Swaps in a minibinder against an Oryzias galectin

The target is a galectin from Oryzias, possibly a single domain of it: MAPSMAIQNMSFRLGQSMAIVGTIKPDAANFSVNIGNNDQNIALHLNPRFDAFGERDTIVCNSQQQGMWQQEVRPGGFCFFRGENFKIIIKLTSTGFVVTLPNGSKICFPNRFNSDKYSFFRFDGDVRIKSFEIY

The starting minibinder is: MRNKINIEMEDDDAVVTIDLDSSDDELGELFDDDEPLEITPRVPRNTSQRFIIGKLRLDIEFKDDDLIIIFSKATDDDELFSN

Co-folded model of the target and the binder:
């Protein structure tokens, strides 16, 4: 299994952007970027699936509250490629998360927790994270 | 302003470069007032390391395939036993 990475107690606040740079493994099935309060309370689960959970080349977004997954959203726009570097930018706005995908297109996911700050970040699956920045 | 973490794998070690802006509100007084912090811990696989830099405590755990990075405020005991 690909390494997971977690960062705790670094602030991501309303109006800030998060830039994530990494490399997708050549045989990747899926990976996820997770922003929340802790392992059981994820405000944004951003999950590109190359071939996983019965889905191909699909972005799935969700939130998790007290360990329970909520309603999935499939915004489209899959633009990830196995074996390649990627950059994702996520901005926390008053209406939710605005995700800038590697090809420059944008998808959105509502801020279901209505929090103006998150300090837990976790990256799972078939990626290697090279850079994580909040600004 | 900006808080950045870069990760490189060198052999079985995680080389983690951490660049923190002195205005980070989450932990208040993490640094000297006027200076950003840049450190580059090297963490062997299946180890955990703790770094005390002024009032910052940085815990990096590299276990199996998981890399966990935790920022916290150093305690008085931590400050007494740090370099």
């Amino acid at each position: 299994m690909a390494p997971s990475m977690a960062i705790q107690n670094m602030s991501f606040r309303l109006g800030q952007s998060m830039a994530i740079v990494g490399t997708i493994k050549p045989d990747a099935a899926n990976f996820s970027v997770n922003i929340g309060n802790n392992d059981q309370n994820i405000a944004l689960h951003l999950n590109p699936r190359f071939d996983a959970f019965g889905e191909r080349d699909t972005i799935v977004c969700n939130s998790q509250q007290q360990g329970m997954w909520q309603q999935e959203v499939r915004p489209g726009g899959f633009c990830f490629f196995r074996g390649e570097n990627f950059k994702i930018i996520i901005k926390l706005t008053s209406t939710g998360f605005v995700v800038t995908l590697p090809n420059g297109s944008k998808i959105c996911f509502p801020n279901r927790f209505n929090s103006d700050k998150y300090s837990f970040f976790r990256f799972d699956g078939d990626v290697r994270i090279k850079s994580f920045e909040i600004y | 302003m900006r808080n950045k973490i870069n990760i490189e794998m060198e052999d079985d070690d995680a080389v983690v470069t951490i660049d923190l802006d002195s205005s980070d509100d989450e932990l208040g007084e993490l640094f000297d007032d006027d200076e950003p912090l840049e450190i580059t811990p090297r963490v062997p696989r299946n180890t955990s390391q703790r770094f005390i830099i002024g009032k910052l405590r940085l815990d990096i755990e590299f276990k199996d395939d998981d890399l966990i990075i935790i920022f916290s405020k150093a305690t008085d005991d931590d400050e007494l036993f740090s370099n």

The structures are computed rather than measured, as is every verdict on whether a change strengthens, weakens or preserves binding.

What happens when the binder takes M1->I at its tip, I7->T in strand 1 and F71->Q in strand 7? Predicted binding is about unchanged, so the starting design remains the incumbent, the best so far. T7 gives up packing on target M5 but adds a hydrogen bond to the backbone of target K130. Q71 leaves target M10 as the pose shifts, while binder E26 settles against target N9, M10 and S11. These gains and losses may cancel.

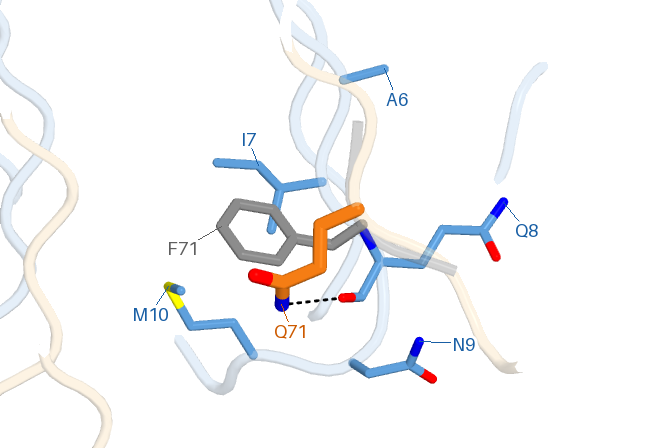
F71->Q near target I7, Q8 and M10, with the old binder overlaid on the new pose, the old side chain gray, the new one orange and target residues blue. Dashes in these pictures mark polar contacts in a single prediction; the description keeps to bonds found in a majority of the models.

How does a mutant with N3->A in strand 1, E26->I in helix 1 and D65->I in a loop compare? Predicted binding holds about level, and the incumbent stays. A3 still packs on target M10 and bonds to target I134 through its backbone, which needs no particular side chain. I26 trades a salt bridge with target K117 for a backbone bond to target S11, and I65 exchanges a backbone bond to target S4 for packing on target M1.

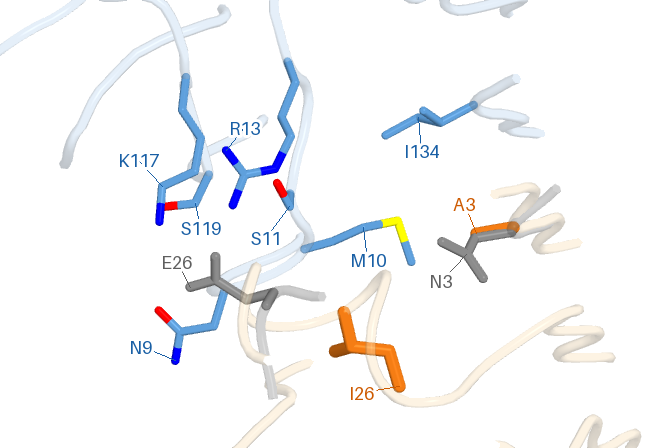
N3->A and E26->I with target M10, S11, K117 and I134.

What comes of N6->D in strand 1 with D25->P in the loop before helix 1? The pair is expected to help, and this mutant becomes the incumbent. D6 keeps the hydrogen bond to target S131, and P25, like the aspartate before it, only grazes target R13. The gain is next door, where binder E26 forms a salt bridge with that arginine. Proline may stiffen the loop and aim the glutamate, though neither swap is tested alone.

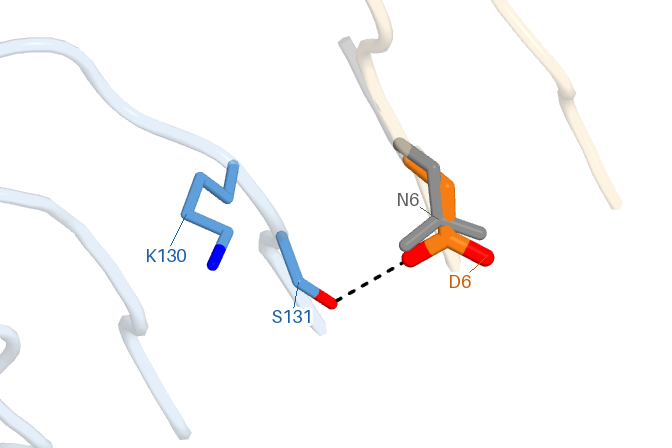
N6->D beside target K130 and S131.

What do R2->S, just before strand 1, and I5->Y, within it, do? They are predicted to destabilize the complex greatly and are dropped. R2 had packed on target Y135 and formed a salt bridge with target E133, while I5 lay against target I7, M10 and F132. The binder now sits differently, with no lasting contact from either position. Serine lacks arginine's reach and charge, and tyrosine may be too large for that hydrophobic patch.

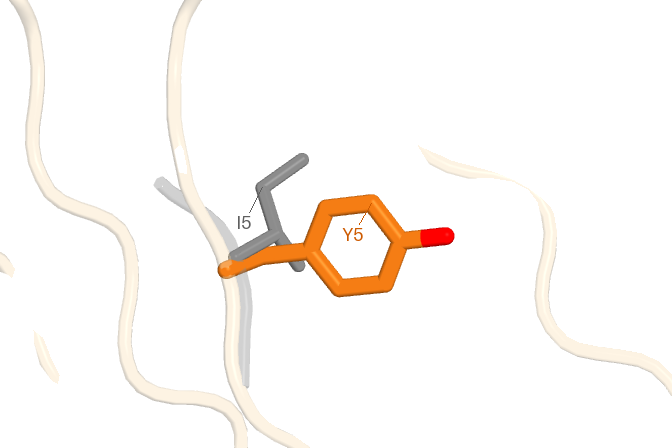
I5->Y, with the old binder overlaid on the new pose.

How does the binder fare with D6->S, P25->D and, in strand 7, I70->T? Predicted binding is reduced, so the incumbent stands. T70 still packs on target Q8 and adds a hydrogen bond to it, but S6 loses the bond to target S131. With aspartate back at 25, the bridge from binder E26 to target R13 disappears, which fits the idea that proline helps position it.

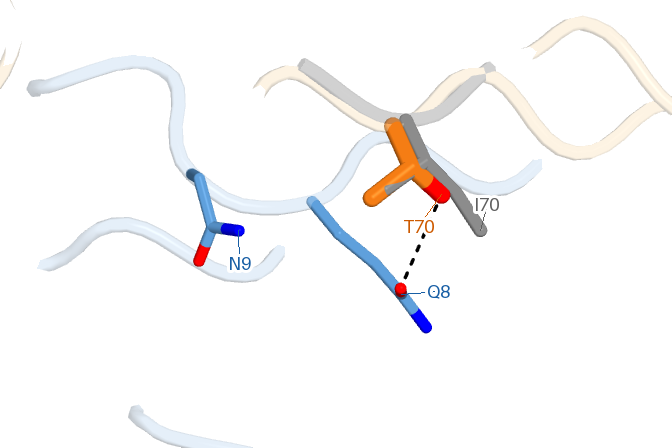
I70->T with target Q8 and N9.

What follows from combining R2->P, I7->V and E26->G? The mutant is far less likely to bind, by the model, and is set aside. It adopts another pose in which none of these positions holds the target. Gone are the salt bridges from R2 to target E133 and from E26 to target R13 and K117, along with I7's packing on target M5 and I129. Any of these losses could be responsible.

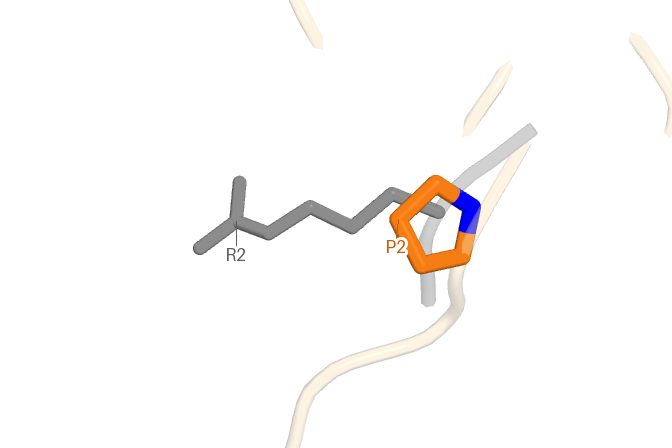
R2->P, with the old binder overlaid on the new pose.

What is the effect of E26->T together with F71->W? They are expected to hurt badly and are not kept. W71 reproduces phenylalanine's contacts with target Q8, N9 and M10. T26 hydrogen-bonds to target S11 and R13, but a neutral side chain cannot form the salt bridges with target R13 and K117. Lost charge pairing is the visible change, though tryptophan's bulk may also cost something.

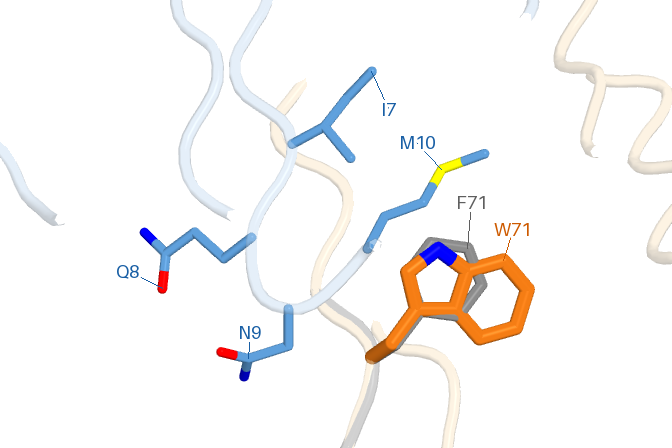
F71->W alongside target Q8, N9 and M10.

And if the same positions take E26->K and F71->Y? Predicted binding is sharply reduced, leaving the incumbent in place. Y71 preserves the contacts of F71, whereas K26 has no stable partner. Lysine brings a positive charge to a site that faced target R13 and K117, so repulsion is a reasonable inference.

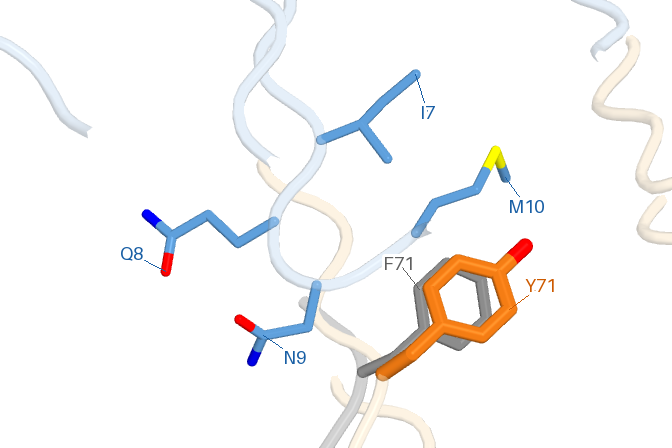
F71->Y alongside target Q8, N9 and M10.

Where do P25->L, L67->M in strand 7, and F71->W lead? The trio is predicted to destabilize the complex severely and is discarded. M67 retains the backbone bonds to target S4 and A6. W71 keeps its backbone bonds but stops packing on target N9 and M10, while the binder segment around L25 moves toward target N9 and S11. Losing the proline and enlarging the ring may together disturb this end of the interface.

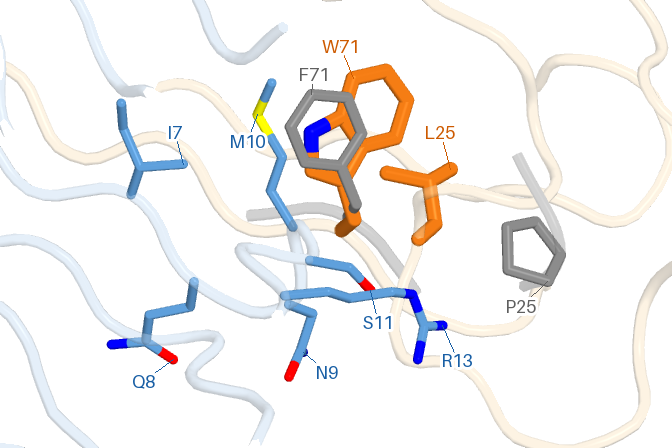
F71->W and P25->L with target N9, M10, S11 and R13.

What about valine in both strands, K4->V and L67->V? Predicted binding is essentially unchanged, and the incumbent is retained. V4 packs on target E133 as lysine did, suggesting that this contact needs no charge. The pose shifts, and V67 loses the backbone bonds to target S4 and A6. New hydrogen bonds from binder D24 to target S11 may compensate.

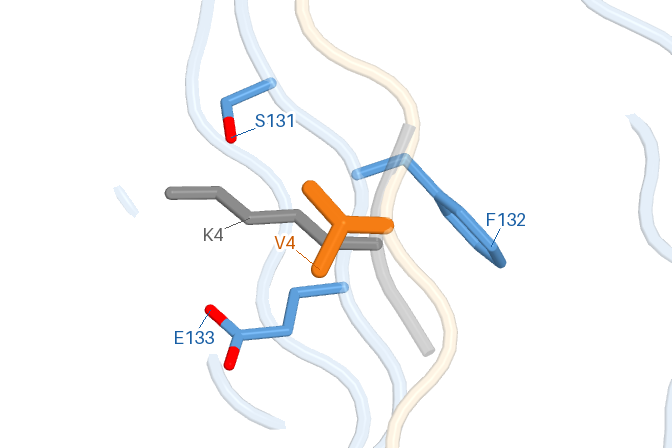
K4->V with target S131, F132 and E133.

How do two hydroxyl side chains, I7->T and I70->S, perform? They are expected to hurt considerably, and neither carries forward. T7 still touches target M5 but replaces packing on target I129 with a hydrogen bond to its backbone. S70 likewise bonds to target Q8 instead of packing on it. Polar bonds seem a poor exchange for nonpolar contact here, although I7->T was tolerated earlier with other swaps and a shifted pose.

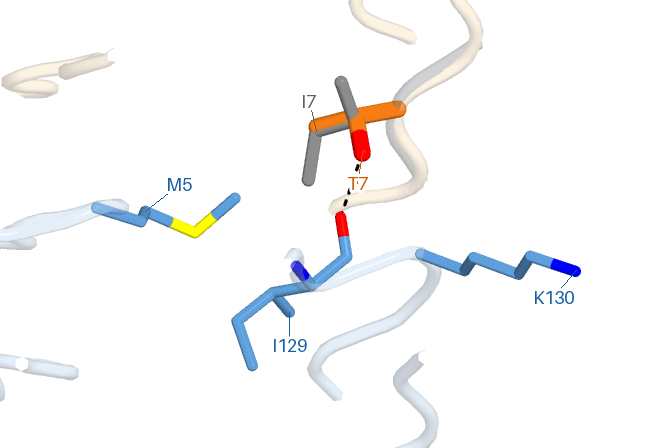
I7->T among target M5, I129 and K130.

What results from L27->N in helix 1 with L67->E and F71->Y? By the model, this mutant is much less likely to bind, and it is rejected. N27, like leucine, only brushes the target. E67 finds a salt bridge with target K25 but loses its backbone bonds, and Y71 moves from target N9 and M10 to target P3 and A6. Strand 7 appears to have slid out of register, and binder E26 also lets go of target S11 and R13.

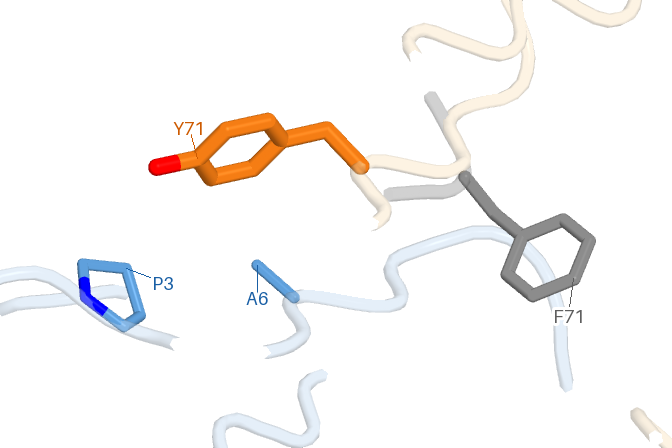
F71->Y near target P3 and A6, with the old binder overlaid on the new pose.

What do D66->E and I68->V in strand 7 do alongside E79->I in helix 2? Predicted binding is improved, making this mutant the incumbent. The longer E66 packs on target P3 and S4, which aspartate scarcely reached. V68 maintains the packing on target A6, and I79 makes no lasting target contact. Binder L27 also comes to rest on target M10. The added packing plausibly explains the gain, but no single swap can be credited.

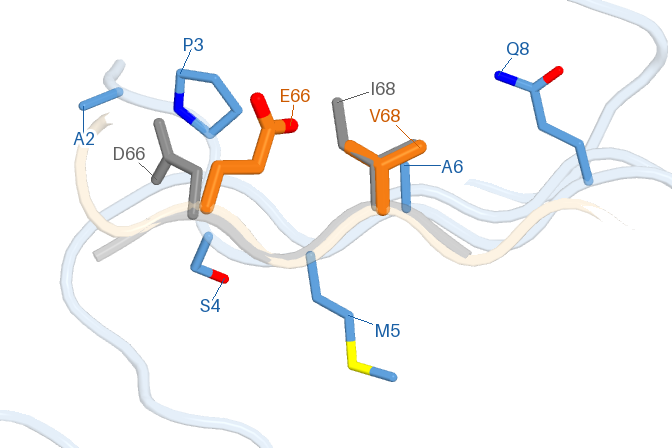
D66->E and I68->V with target P3, S4 and A6.

How does M1->N paired with F71->L turn out? It is expected to hurt, so the incumbent remains. Binder position 1 stays at the fringe of the interface, and L71 keeps the contacts with target Q8, N9 and M10. Binder L27, however, comes off target M10. The smaller leucine may fill this corner less well than phenylalanine, though the contacts offer only that clue.

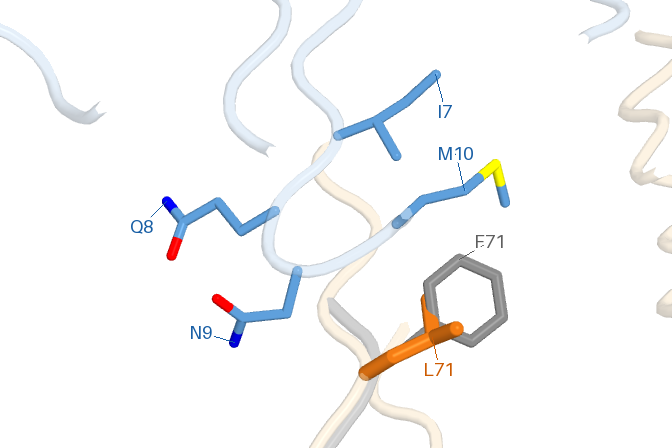
F71->L alongside target Q8, N9 and M10.

What happens with I7->V, I70->T and, in helix 2, D77->E? Predicted binding falls steeply, and the swaps are abandoned. The binder takes a different pose, losing I7's hold on target M5, I129 and K130 and I70's packing on target Q8. Position 77 has no stable target contact before or after, so suspicion falls on the two shortened isoleucines.

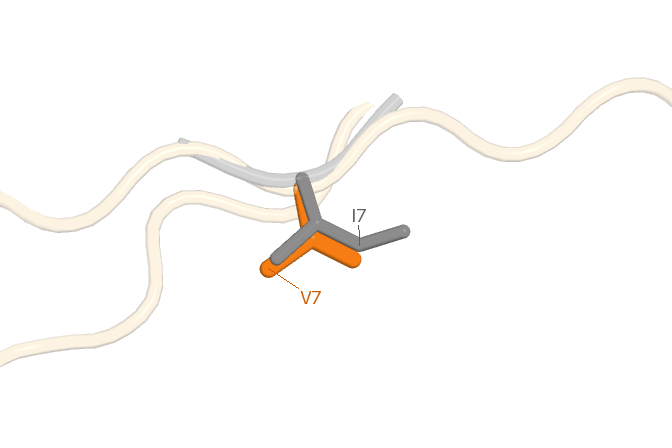
I7->V, with the old binder overlaid on the new pose.

What if I7->V comes with M9->I in strand 1 and F62->Q in strand 6? The combination is predicted to destabilize the complex heavily and is not adopted. The pose changes, and V7 has no lasting contact. M9 had only skimmed target R128, and F62 had no steady partner on the target. Each mutant with V7 has lost the pose, hinting that isoleucine's extra carbon matters, although a polar replacement for F62 could also unsettle the binder's fold.

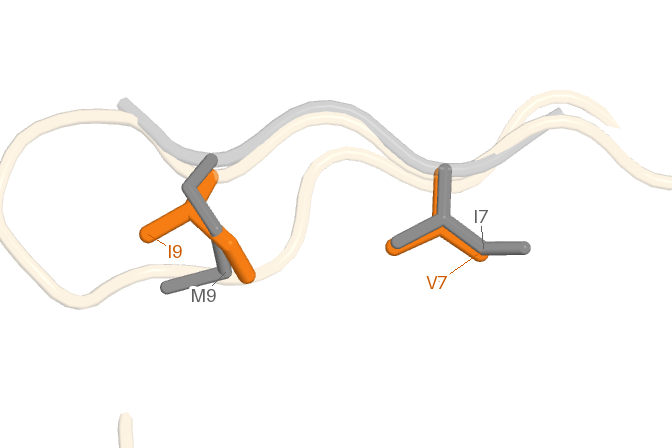
I7->V and M9->I, with the old binder overlaid on the new pose.

How does the set R2->K, D6->L and P25->A compare? It is less likely to bind, by the model, and the incumbent holds. K2 packs on target Y135 but, despite its charge, misses the salt bridge with target E133. L6 cannot offer a side-chain hydrogen bond to target S131. A25 remains marginal near target R13, and binder L27 leaves target M10. The missing polar contacts probably contribute.

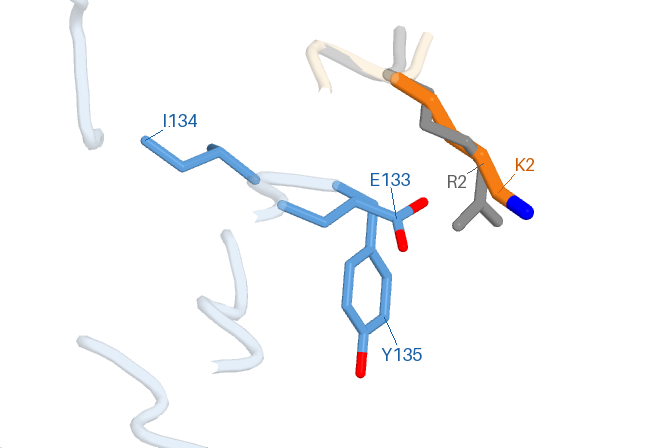
R2->K with target E133, I134 and Y135.

What is the result of S22->P in a loop together with I70->T? Predicted binding is reduced, and the mutant is passed over. Position 22 has no steady target contact either way, and T70 still packs on target Q8. Elsewhere, binder I7, L27 and E66 lose packing on target I129, M10 and P3 respectively, while other contacts form near the target's N-terminus. The swapped residues' own contacts do not explain the drop.

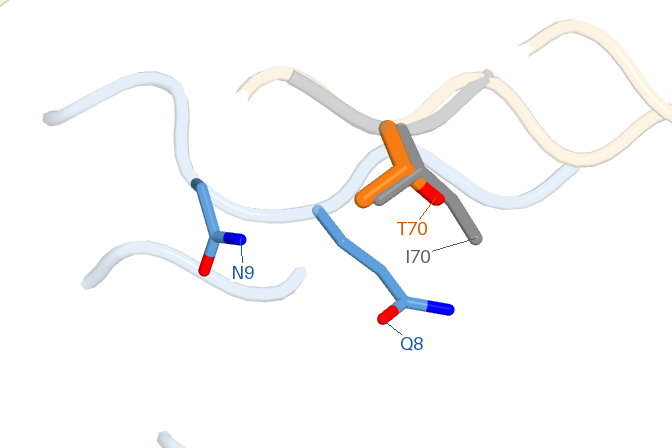
I70->T with target Q8 and N9.

What do M9->E, E66->H and F71->Q bring? They are expected to hurt greatly, so the incumbent is unchanged. E9 gains a salt bridge with target R128, H66 adds hydrogen bonds to the backbone of target P3 and S4, and Q71 adds one to that of target N9. Yet both Q71 and binder L27 lose contact with target M10. Uncovering that methionine may outweigh the polar gains, though F71->Q was tolerated in the starting design with other swaps and a shifted pose.

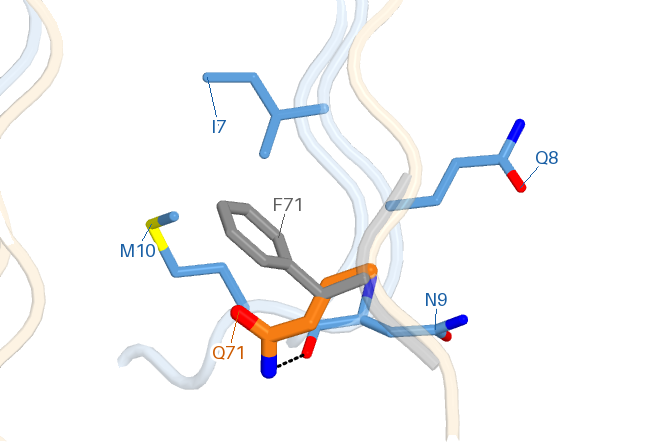
F71->Q alongside target Q8, N9 and M10.

The best design overall carries N6->D, D25->P, D66->E, I68->V and E79->I. Its predicted binding is far better than that of the start, and its interface is modelled with confidence: MRNKIDIEMEDDDAVVTIDLDSSDPELGELFDDDEPLEITPRVPRNTSQRFIIGKLRLDIEFKDDELVIIFSKATDDDILFSN

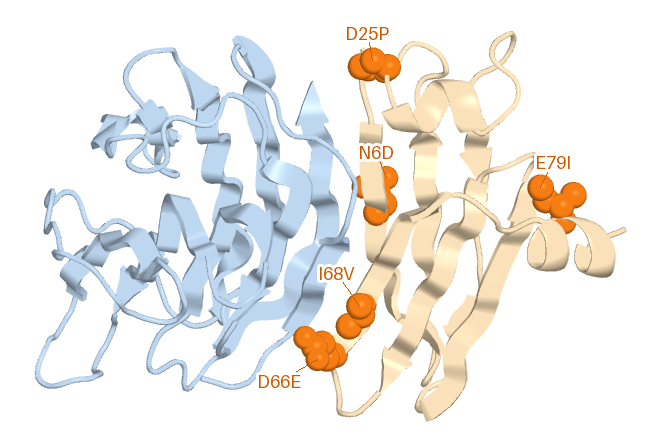
The whole final complex, with the target pale blue, the binder pale orange and the side chains that differ from the start as orange spheres.

The predictions favor a binder that pairs with two target strands through backbone hydrogen bonds. Binder positions 3, 5 and 7 meet target I134, F132 and K130, while 67, 69 and 71 meet target S4, A6 and Q8. Nonpolar side chains reinforce this pairing, with I5 and I7 covering target M5, I7, M10, I129 and F132, I70 lying on target Q8, and F71 and L27 on target M10. Binder V68 and E66 extend the packing to target A6, S4 and P3.

Among polar contacts, the predictions favor arginine at binder position 2 for target E133, a hydrogen-bonding residue such as aspartate at 6 for target S131, and glutamate at 26, preceded by proline, for target R13 and K117. Binder positions 3 and 4 appear more forgiving. Since swaps always came in groups, these preferences are inferences. On that basis, the predictions argue against shortening I7 or I70, enlarging I5, replacing F71, putting a positive charge at 26, or giving up nonpolar packing for extra hydrogen bonds.